Target, a UPF0033 domain-containing protein from Hyphomicrobiales: MTDQAFDHLLDTSGLKCPLPVIRARKLIRTMPSGTRLKIICTDPLAEIDIPHMAATDGHKLMGKGREGDQLWYTLQTA
Starting binder, a nanobody of 126 residues: DVQLVESGGGLVQAGGSLRLSCAASGFTFSSYDMYWGRQAPGKGREWVSGIDGGGIAKAYASSVKGRFTISRDNAKNTLYLQMNNLKPEDTALYYCVKDALPADDYGYGSPDDDYWGQGTQVTVSS

Predicted structure:
Amino acid sequence: MTDQAFDHLLDTSGLKCPLPVIRARKLIRTMPSGTRLKIICTDPLAEIDIPHMAATDGHKLMGKGREGDQLWYTLQTA
Amino acid sequence: DVQLVESGGGLVQAGGSLRLSCAASGFTFSSYDMYWGRQAPGKGREWVSGIDGGGIAKAYASSVKGRFTISRDNAKNTLYLQMNNLKPEDTALYYCVKDALPADDYGYGSPDDDYWGQGTQVTVSS
């Protein structure tokens, strides 16, 4: 649960939407299908934007949570 | 012409540290995302760490997270990789890589179009 396996970590702390989604999409293009990506965000709008991006792009949202001021999401790429 | 010149590699004992540098020229450095790749002997290329044009968003492979720190100095057109607690598994040729598309370009691009430097060798002895 809290110690989720991931292949890559993307930290977008300090960025405002839509930038975290843009950075995630760019990084995912370099990854094989099935790669596990953990994304860290500080903008509360990420709670809407990250799950929406995953659904739109066909990635599986594997987990989400919060550590202090940071929101985190784990995706498995399509 | 785009040029990426890596330096700072060498031979180091396990547990040691190295700092890699990449001097960039021939493009507007701050407008492009940058990353480090590596290739161990007899293996394919592996993505290691990336940083956005502004130096705010940073990404790491899980194998190096917590040990490596990527940074950039846009005034000096230089990309850095601070490598701590080095392990024999980190032995590889390390490449500085320029994203093919500007940082704010949402369009389609192929990673095959990214520009790779010549690399700097890192060898970690046990």

Everything said here about structure and binding comes from computation; none of it has been measured in a laboratory. Residues are numbered sequentially along each chain, so nanobody numbers follow no antibody scheme.

The target site combines a basic helical face with a greasier edge. Its helices contribute Leu19, Ile22, Arg23, Arg25, Lys26, Leu27, Arg29 and Thr30. The strand residues His8, Leu9, Leu10 and Asp11 lie alongside, with Phe6, Asp7, Thr12, Ser13 and Leu15 in loops. Such a surface offers positive charge to acidic or polar partners and hydrophobic patches to nonpolar ones. The starting binder has no reliably modelled placement on it, so its own contacts cannot be listed.

## Variant 1: Asp33 and Ala59

This variant puts asparagine in place of both Asp33, in CDR1, and Ala59, in CDR2. Predicted affinity falls, and the starting design remains the best design so far. Neither binder has a dependable pose, so no contact explains the result. The Asp33 change removes a negative charge, which may be a poor trade against a basic target, but the two changes are not separated.

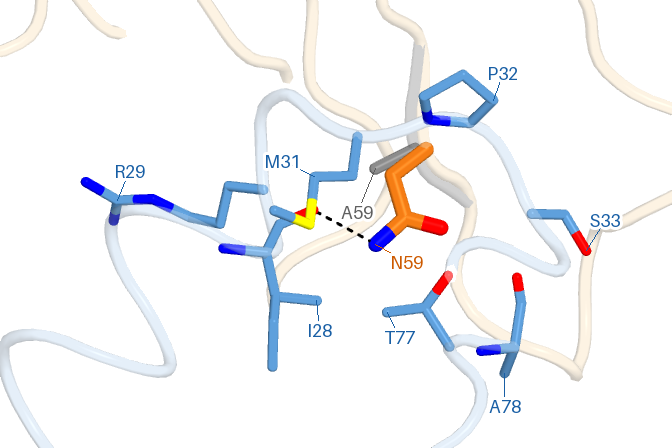
Asparagine (orange) in place of the binder's Ala59 (gray), with target residues Ile28, Arg29, Met31, Pro32, Ser33, Thr77 and Ala78 in blue. Throughout, dashed lines are the polar contacts of just the one model drawn; the text goes by what most predictions agree on, which may be fewer bonds.

## Variant 2: Ile56

Here tyrosine replaces Ile56 in CDR2. The variant scores below the best design so far, which stays unchanged. This is a single change, so the predicted loss belongs to it alone. Tyrosine is larger than isoleucine and carries a polar hydroxyl, and either feature may suit this position less well. With no settled pose before or after, the contacts cannot decide between them.

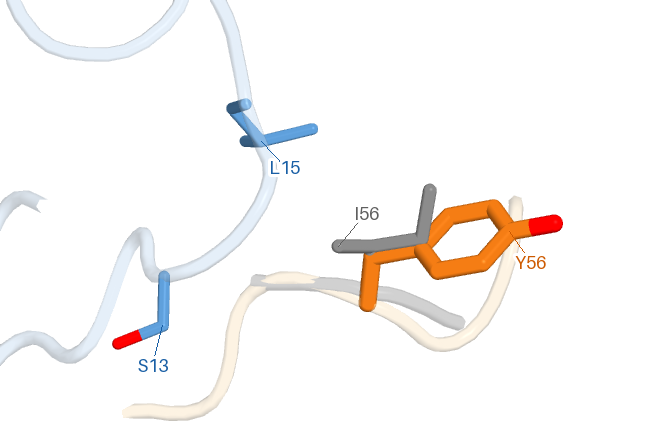
Tyrosine in place of the binder's Ile56, with target residues Ser13 and Leu15.

## Variant 3: Ile56 and Gly109

Two loops change together: arginine in place of Ile56 in CDR2, and tyrosine in place of Gly109 in CDR3. The modelled interaction gets weaker, and neither change is kept. Arginine brings positive charge towards a target already rich in it, so repulsion is a possible reason. The tyrosine could equally be responsible, and no reliable contacts are available to tell them apart.

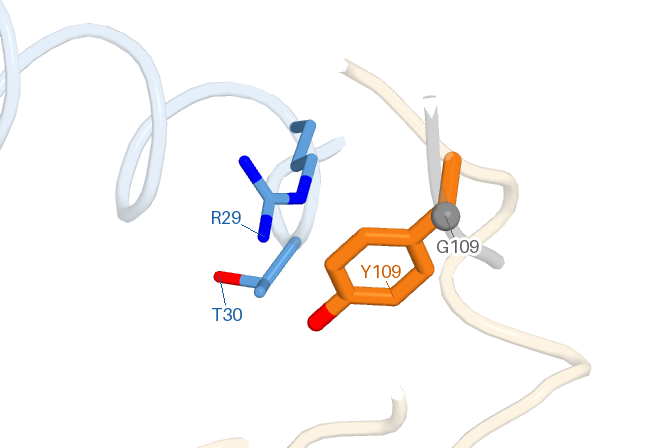
Tyrosine in place of the binder's Gly109, with target residues Arg29 and Thr30.

## Variant 4: Pro102 and Gly109

Both changes fall in CDR3, with tryptophan in place of Pro102 and tyrosine again in place of Gly109. Predicted affinity decreases, so the starting design is still the one to beat. Two large aromatic side chains enter one loop at once, which may be hard to accommodate. The pose remains uncertain, and the result does not show whether tryptophan alone would be harmful.

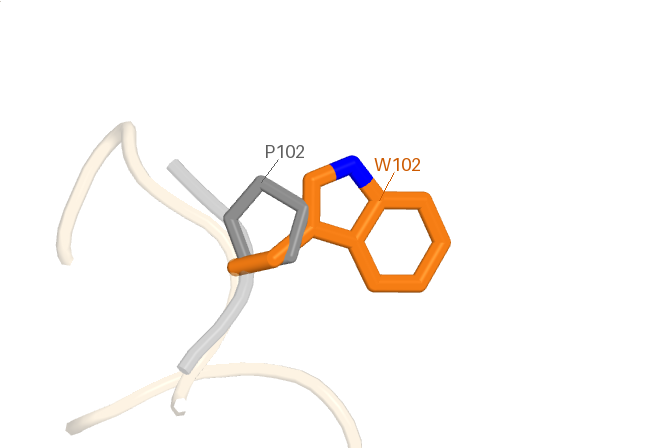
Tryptophan in place of the binder's Pro102, with no target residue close enough to be drawn.

## Variant 5: Ala57

Asparagine takes the place of Ala57 in CDR2. This variant also scores below the best design so far, and the alanine stays. The change swaps a small nonpolar side chain for a larger polar one, and that extra size or polarity may be unwelcome. Because it is made alone, the predicted loss can be assigned to position 57, though no trustworthy contact shows how it arises.

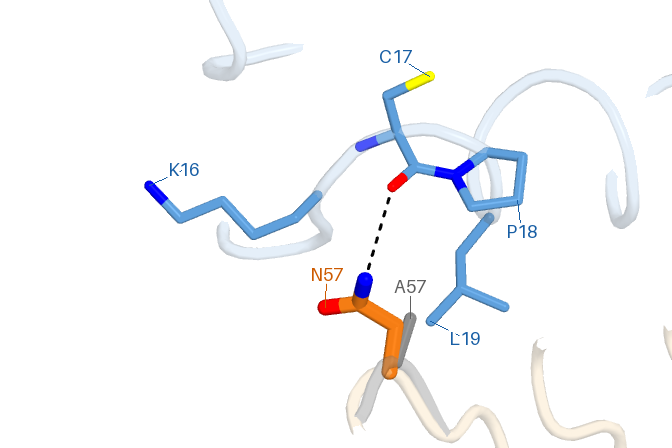
Asparagine in place of the binder's Ala57, with target residues Lys16, Cys17, Pro18 and Leu19.

## Variant 6: Asp52 and Leu101

Glutamate replaces Asp52 in CDR2 while valine replaces Leu101 in CDR3. Predicted affinity holds about level, and the starting design is retained. Both changes are conservative: the first keeps the negative charge and the second keeps a nonpolar side chain. That similarity may be why little moves, although opposing effects could also cancel, and the pose is too uncertain to check.

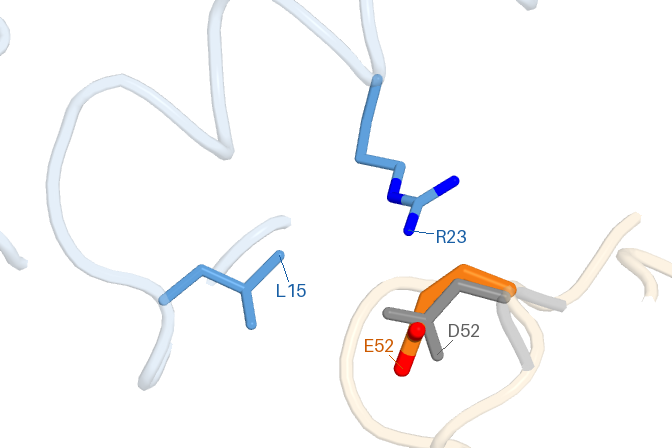
Glutamate in place of the binder's Asp52, with target residues Leu15 and Arg23.

## Variant 7: Pro102

This time phenylalanine replaces Pro102 in CDR3, with nothing else altered. Predicted affinity rises by a large margin, and Phe102 is carried forward in the new best design so far. The model now settles into a dependable pose, in which the backbone of Phe102 hydrogen-bonds to target Lys26. No target residue is seen packing against the aromatic ring, so the contacts do not explain what the side chain itself contributes.

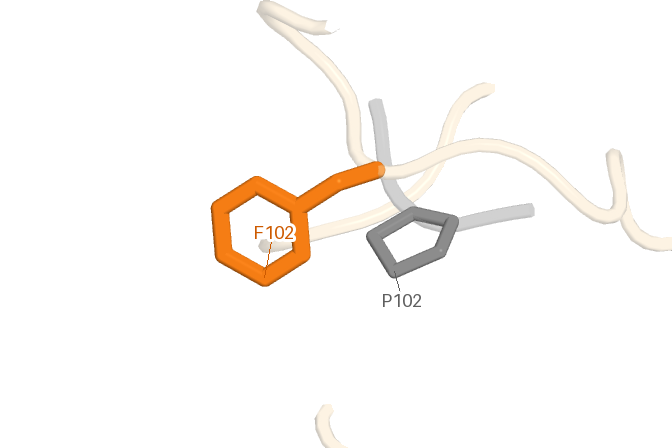
Phenylalanine in place of the binder's Pro102, with no target residue close enough to be drawn.

## Variant 8: Gly109

Tyrosine in place of Gly109 is now tried by itself, on the design carrying Phe102. The modelled interaction gets far weaker, and glycine is kept. Gly109 makes only slight contact with target Arg29, so little is lost there directly. Yet the tyrosine variant has no reliable pose at all. The bulky side chain may not fit this loop as it stands.

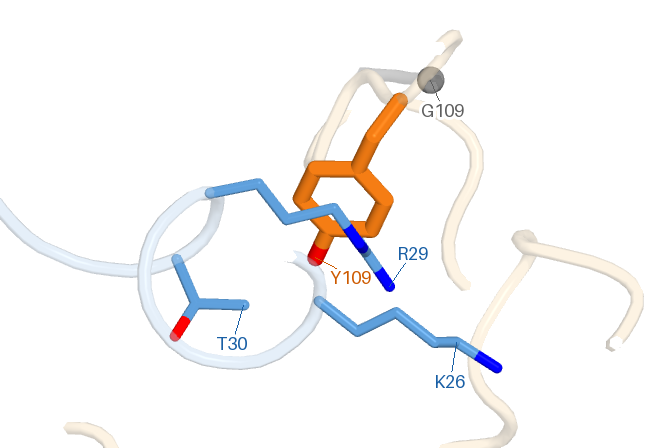
Tyrosine in place of the binder's Gly109, laid onto the earlier design's pose, with target residues Lys26, Arg29 and Thr30.

## Variant 9: Ala59 and Gly109

Glycine in place of Ala59, in CDR2, accompanies tyrosine in place of Gly109. The variant scores far below the best design so far, which is unchanged. Ala59 packs against target Leu10 beforehand, and glycine has no side chain with which to keep that nonpolar contact. Still, Tyr109 alone already brings a large predicted loss in this same design, so the share due to Gly59 is unknown.

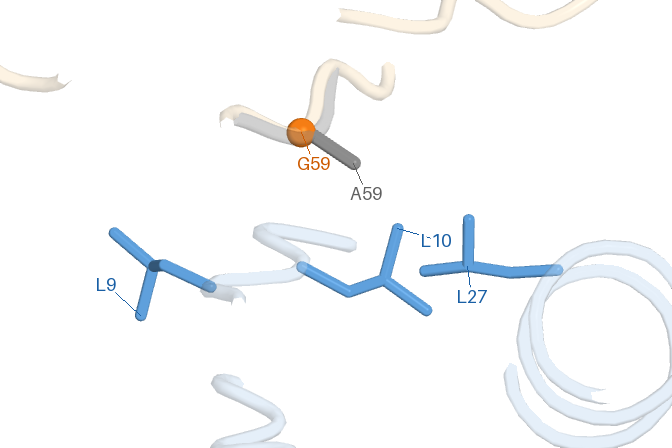
Glycine in place of the binder's Ala59, laid onto the earlier design's pose, with target residues Leu9, Leu10 and Leu27.

## Variant 10: Gly107

Glutamate replaces Gly107 in CDR3. Predicted affinity falls, and the change is not kept. Position 107 has no lasting contact with the target before or after. Elsewhere in the loop, binder Asp104 gains a salt bridge with target Arg23, a natural pairing of opposite charges. That gain evidently does not offset the predicted cost, whose source the contacts leave unexplained.

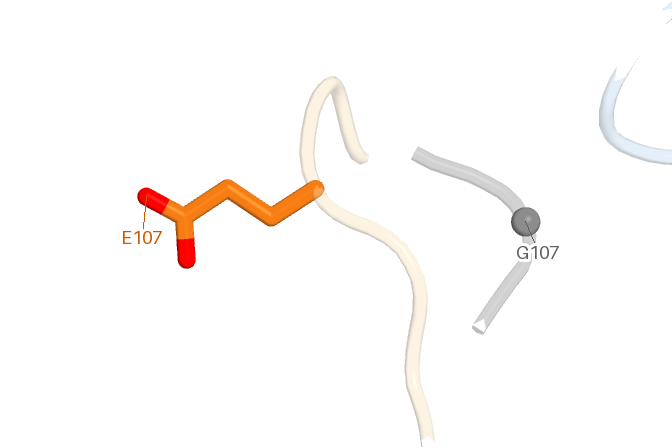
Glutamate in place of the binder's Gly107, with no target residue close enough to be drawn.

## Variant 11: Gly107 and Gly109

Both CDR3 glycines are replaced, Gly107 by glutamate and Gly109 by tyrosine. The modelled interaction weakens greatly, so both glycines remain. The slight contact between Gly109 and target Arg29 is no longer dependable, because the pose itself is lost. Adding a negative charge at 107 does not rescue Tyr109. The outcome resembles that of Tyr109 alone, though the pair cannot be divided cleanly.

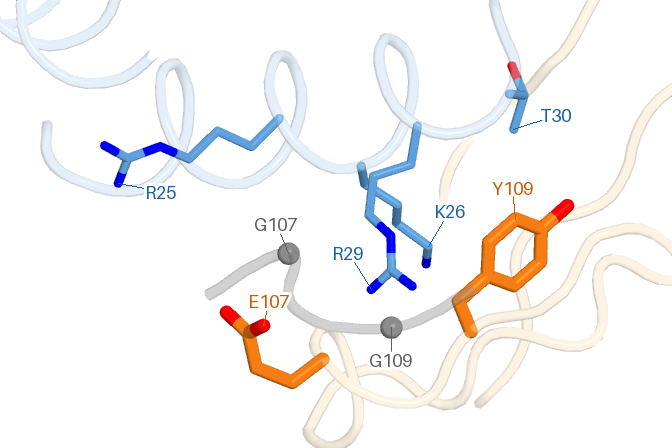
Tyrosine in place of the binder's Gly109 and glutamate in place of Gly107, with target residues Arg25, Lys26, Arg29 and Thr30.

## Variant 12: Ala103 and Gly107

Threonine in place of Ala103 joins glutamate in place of Gly107, both in CDR3. Predicted affinity increases, and both changes enter the new best design so far. The backbone of residue 103 hydrogen-bonds to target Arg23 and Lys26 before, and to Arg23 alone after. Asp104 again gains its salt bridge with Arg23, while Glu107 still touches nothing steadily. Since Glu107 alone scores lower, Thr103 appears to make the difference in its company; the contacts do not show how.

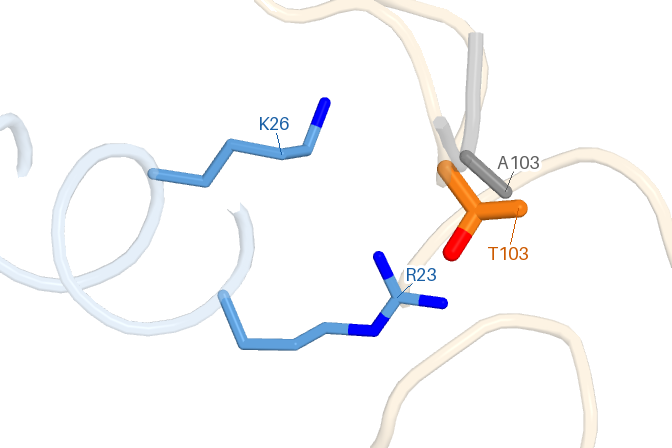
Threonine in place of the binder's Ala103, with target residues Arg23 and Lys26.

## Variant 13: Ala59 and Gly109

Glycine in place of Ala59 and tyrosine in place of Gly109 return, now alongside Thr103 and Glu107. The variant scores far below the best design so far, and neither change is adopted. As before, Ala59's packing on target Leu10 and Gly109's slight touch on Arg29 give way to an unreliable pose. The loss of a small nonpolar contact may contribute, but the two changes remain entangled.

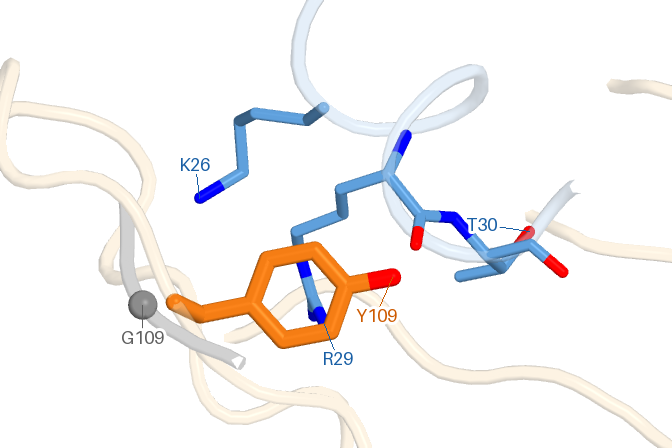
Tyrosine in place of the binder's Gly109, laid onto the earlier design's pose, with target residues Lys26, Arg29 and Thr30.

## Variant 14: Tyr35 and Tyr106

Proline replaces Tyr35 in CDR1, and aspartate replaces Tyr106 in CDR3. Predicted affinity drops sharply, so both tyrosines stay. Tyr35 has no lasting target contact, whereas Tyr106 packs against target Ile22. A small charged aspartate is a poor substitute for an aromatic ring beside a nonpolar side chain, which may account for part of the loss. Proline at 35 could also disturb the binder, and the variant does not separate the two.

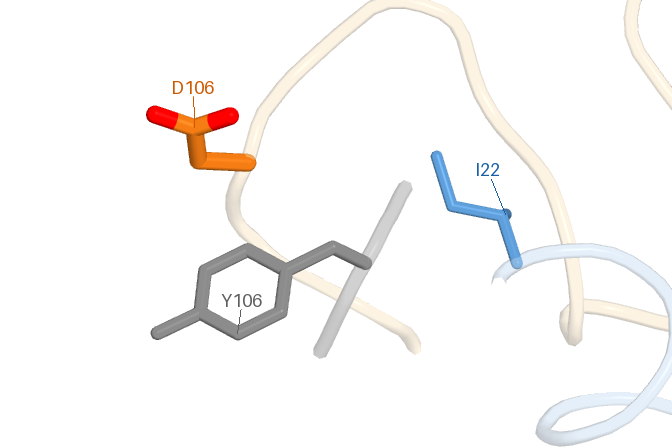
Aspartate in place of the binder's Tyr106, laid onto the earlier design's pose, with target residue Ile22.

## Variant 15: Asp99 and Gly109

Asparagine in place of Asp99 is paired with tyrosine in place of Gly109, both in CDR3. The modelled interaction gets much stronger, and both changes are carried forward. Asp99 gives up a salt bridge with target Arg29, and Asn99 hydrogen-bonds to Lys26 instead. Tyr109 packs on Lys26, Arg29 and Thr30, and its backbone hydrogen-bonds to Arg29. Asp105 gains a backbone hydrogen bond to Lys26, and Pro111 now packs on Arg29. Perhaps the neutral asparagine leaves Arg29 free to partner Tyr109. Asn99 is not tested alone, so the credit belongs to the pair.

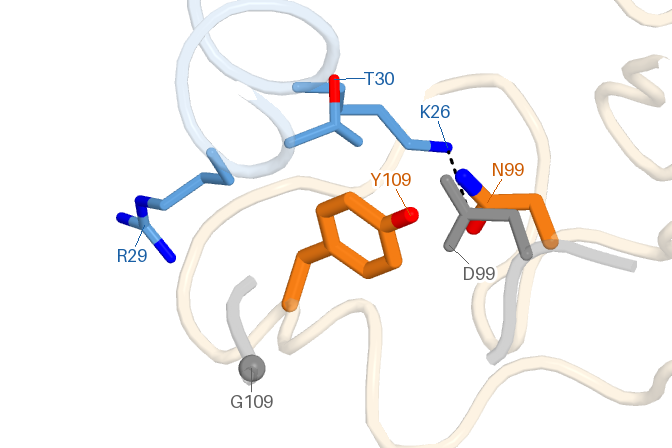
Tyrosine in place of the binder's Gly109 and asparagine in place of Asp99, with target residues Lys26, Arg29 and Thr30.

## Variant 16: Asp105

Glutamine replaces Asp105 in CDR3. Predicted affinity is essentially unchanged, and the aspartate is retained. Before and after, the contact is the same: a hydrogen bond from the residue's backbone to target Lys26. Because the side chain is not the part making that contact, losing its negative charge plausibly matters little.

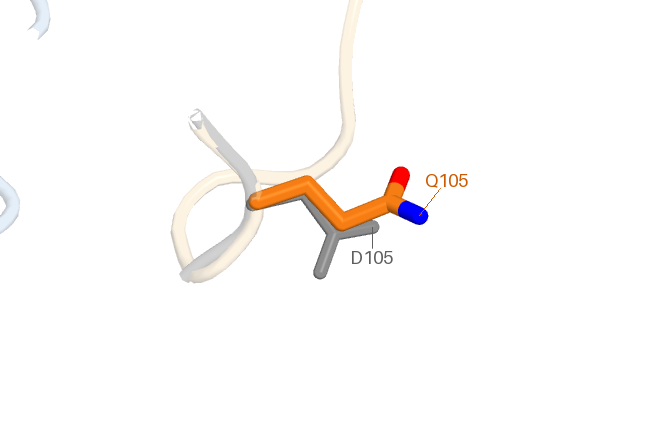
Glutamine in place of the binder's Asp105, with no target residue close enough to be drawn.

## Variant 17: Asp105 and Tyr109

Phenylalanine replaces Asp105 while glycine returns in place of Tyr109. The variant scores far below the best design so far, which keeps its aspartate and tyrosine. The backbone hydrogen bond from 105 to target Lys26 is no longer reliable, nor are Tyr109's contacts with Lys26, Arg29 and Thr30. Glycine cannot replace the packing of an aromatic side chain, a likely part of the loss, but the phenylalanine may contribute too.

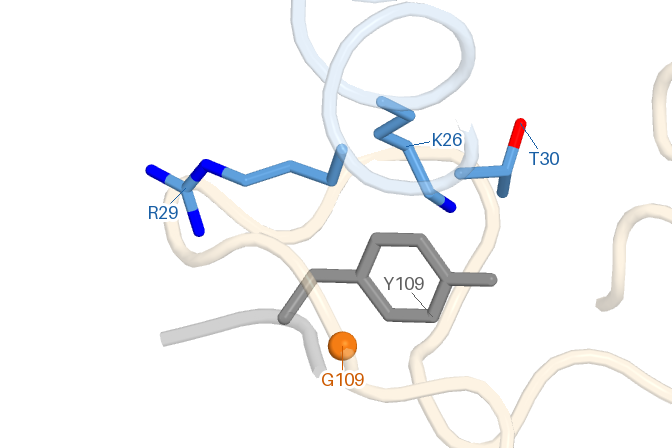
Glycine in place of the binder's Tyr109, laid onto the earlier design's pose, with target residues Lys26, Arg29 and Thr30.

## The resulting design

The overall best is the design from variant 15, with Asn99, Phe102, Thr103, Glu107 and Tyr109 in place of the starting residues. Its predicted affinity is far above that of the starting binder, and its modelled pose is a confident one.

Final binder: DVQLVESGGGLVQAGGSLRLSCAASGFTFSSYDMYWGRQAPGKGREWVSGIDGGGIAKAYASSVKGRFTISRDNAKNTLYLQMNNLKPEDTALYYCVKNALFTDDYEYYSPDDDYWGQGTQVTVSS

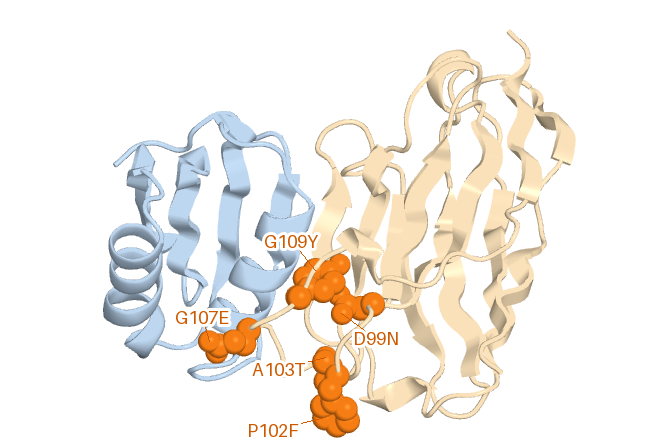
The whole final complex, with the target in pale blue, the binder in pale orange, and the changed side chains at 99, 102, 103, 107 and 109 as orange spheres.

## What this target wants from a binder

The predictions favor a CDR3 that covers the basic helix. Tyr109 packs on Lys26, Arg29 and Thr30, and Tyr106 packs on Ile22, Arg25 and Lys26, so both positions call for a large aromatic side chain. Tyr109 is favored only together with Asn99; every variant pairing it with Asp99 scores lower. Phe102 is strongly favored over proline, and Thr103 is favored alongside Glu107, which scores lower without it. Position 105 works through its backbone and tolerates aspartate or glutamine.

Acidic side chains suit the arginines and lysines: in the final model Asp33 pairs with Lys26, while Asp52 and Asp104 pair with Arg23. Glutamate at 52 seems tolerable, though it is tested only beside another change.

CDR2 and its neighbours need modest, mostly nonpolar side chains against the greasier edge. Ile56 packs on Leu15, Ala57 on Thr12 and Arg23, and Ala59 on Leu10. Nearby, Trp47 packs on His8 and Leu27, and Ser62 meets Phe6 and Asp7; neither is varied here.

The predictions advise against tyrosine at 56 and asparagine at 57. They also give reason for caution with arginine at 56, asparagine or glycine at 59, and aspartate at 106, although each of these is tested only in company. The broader lesson is that a side chain's value depends on its neighbours: the same tyrosine at 109 accompanies large predicted losses beside one residue and a large predicted gain beside another.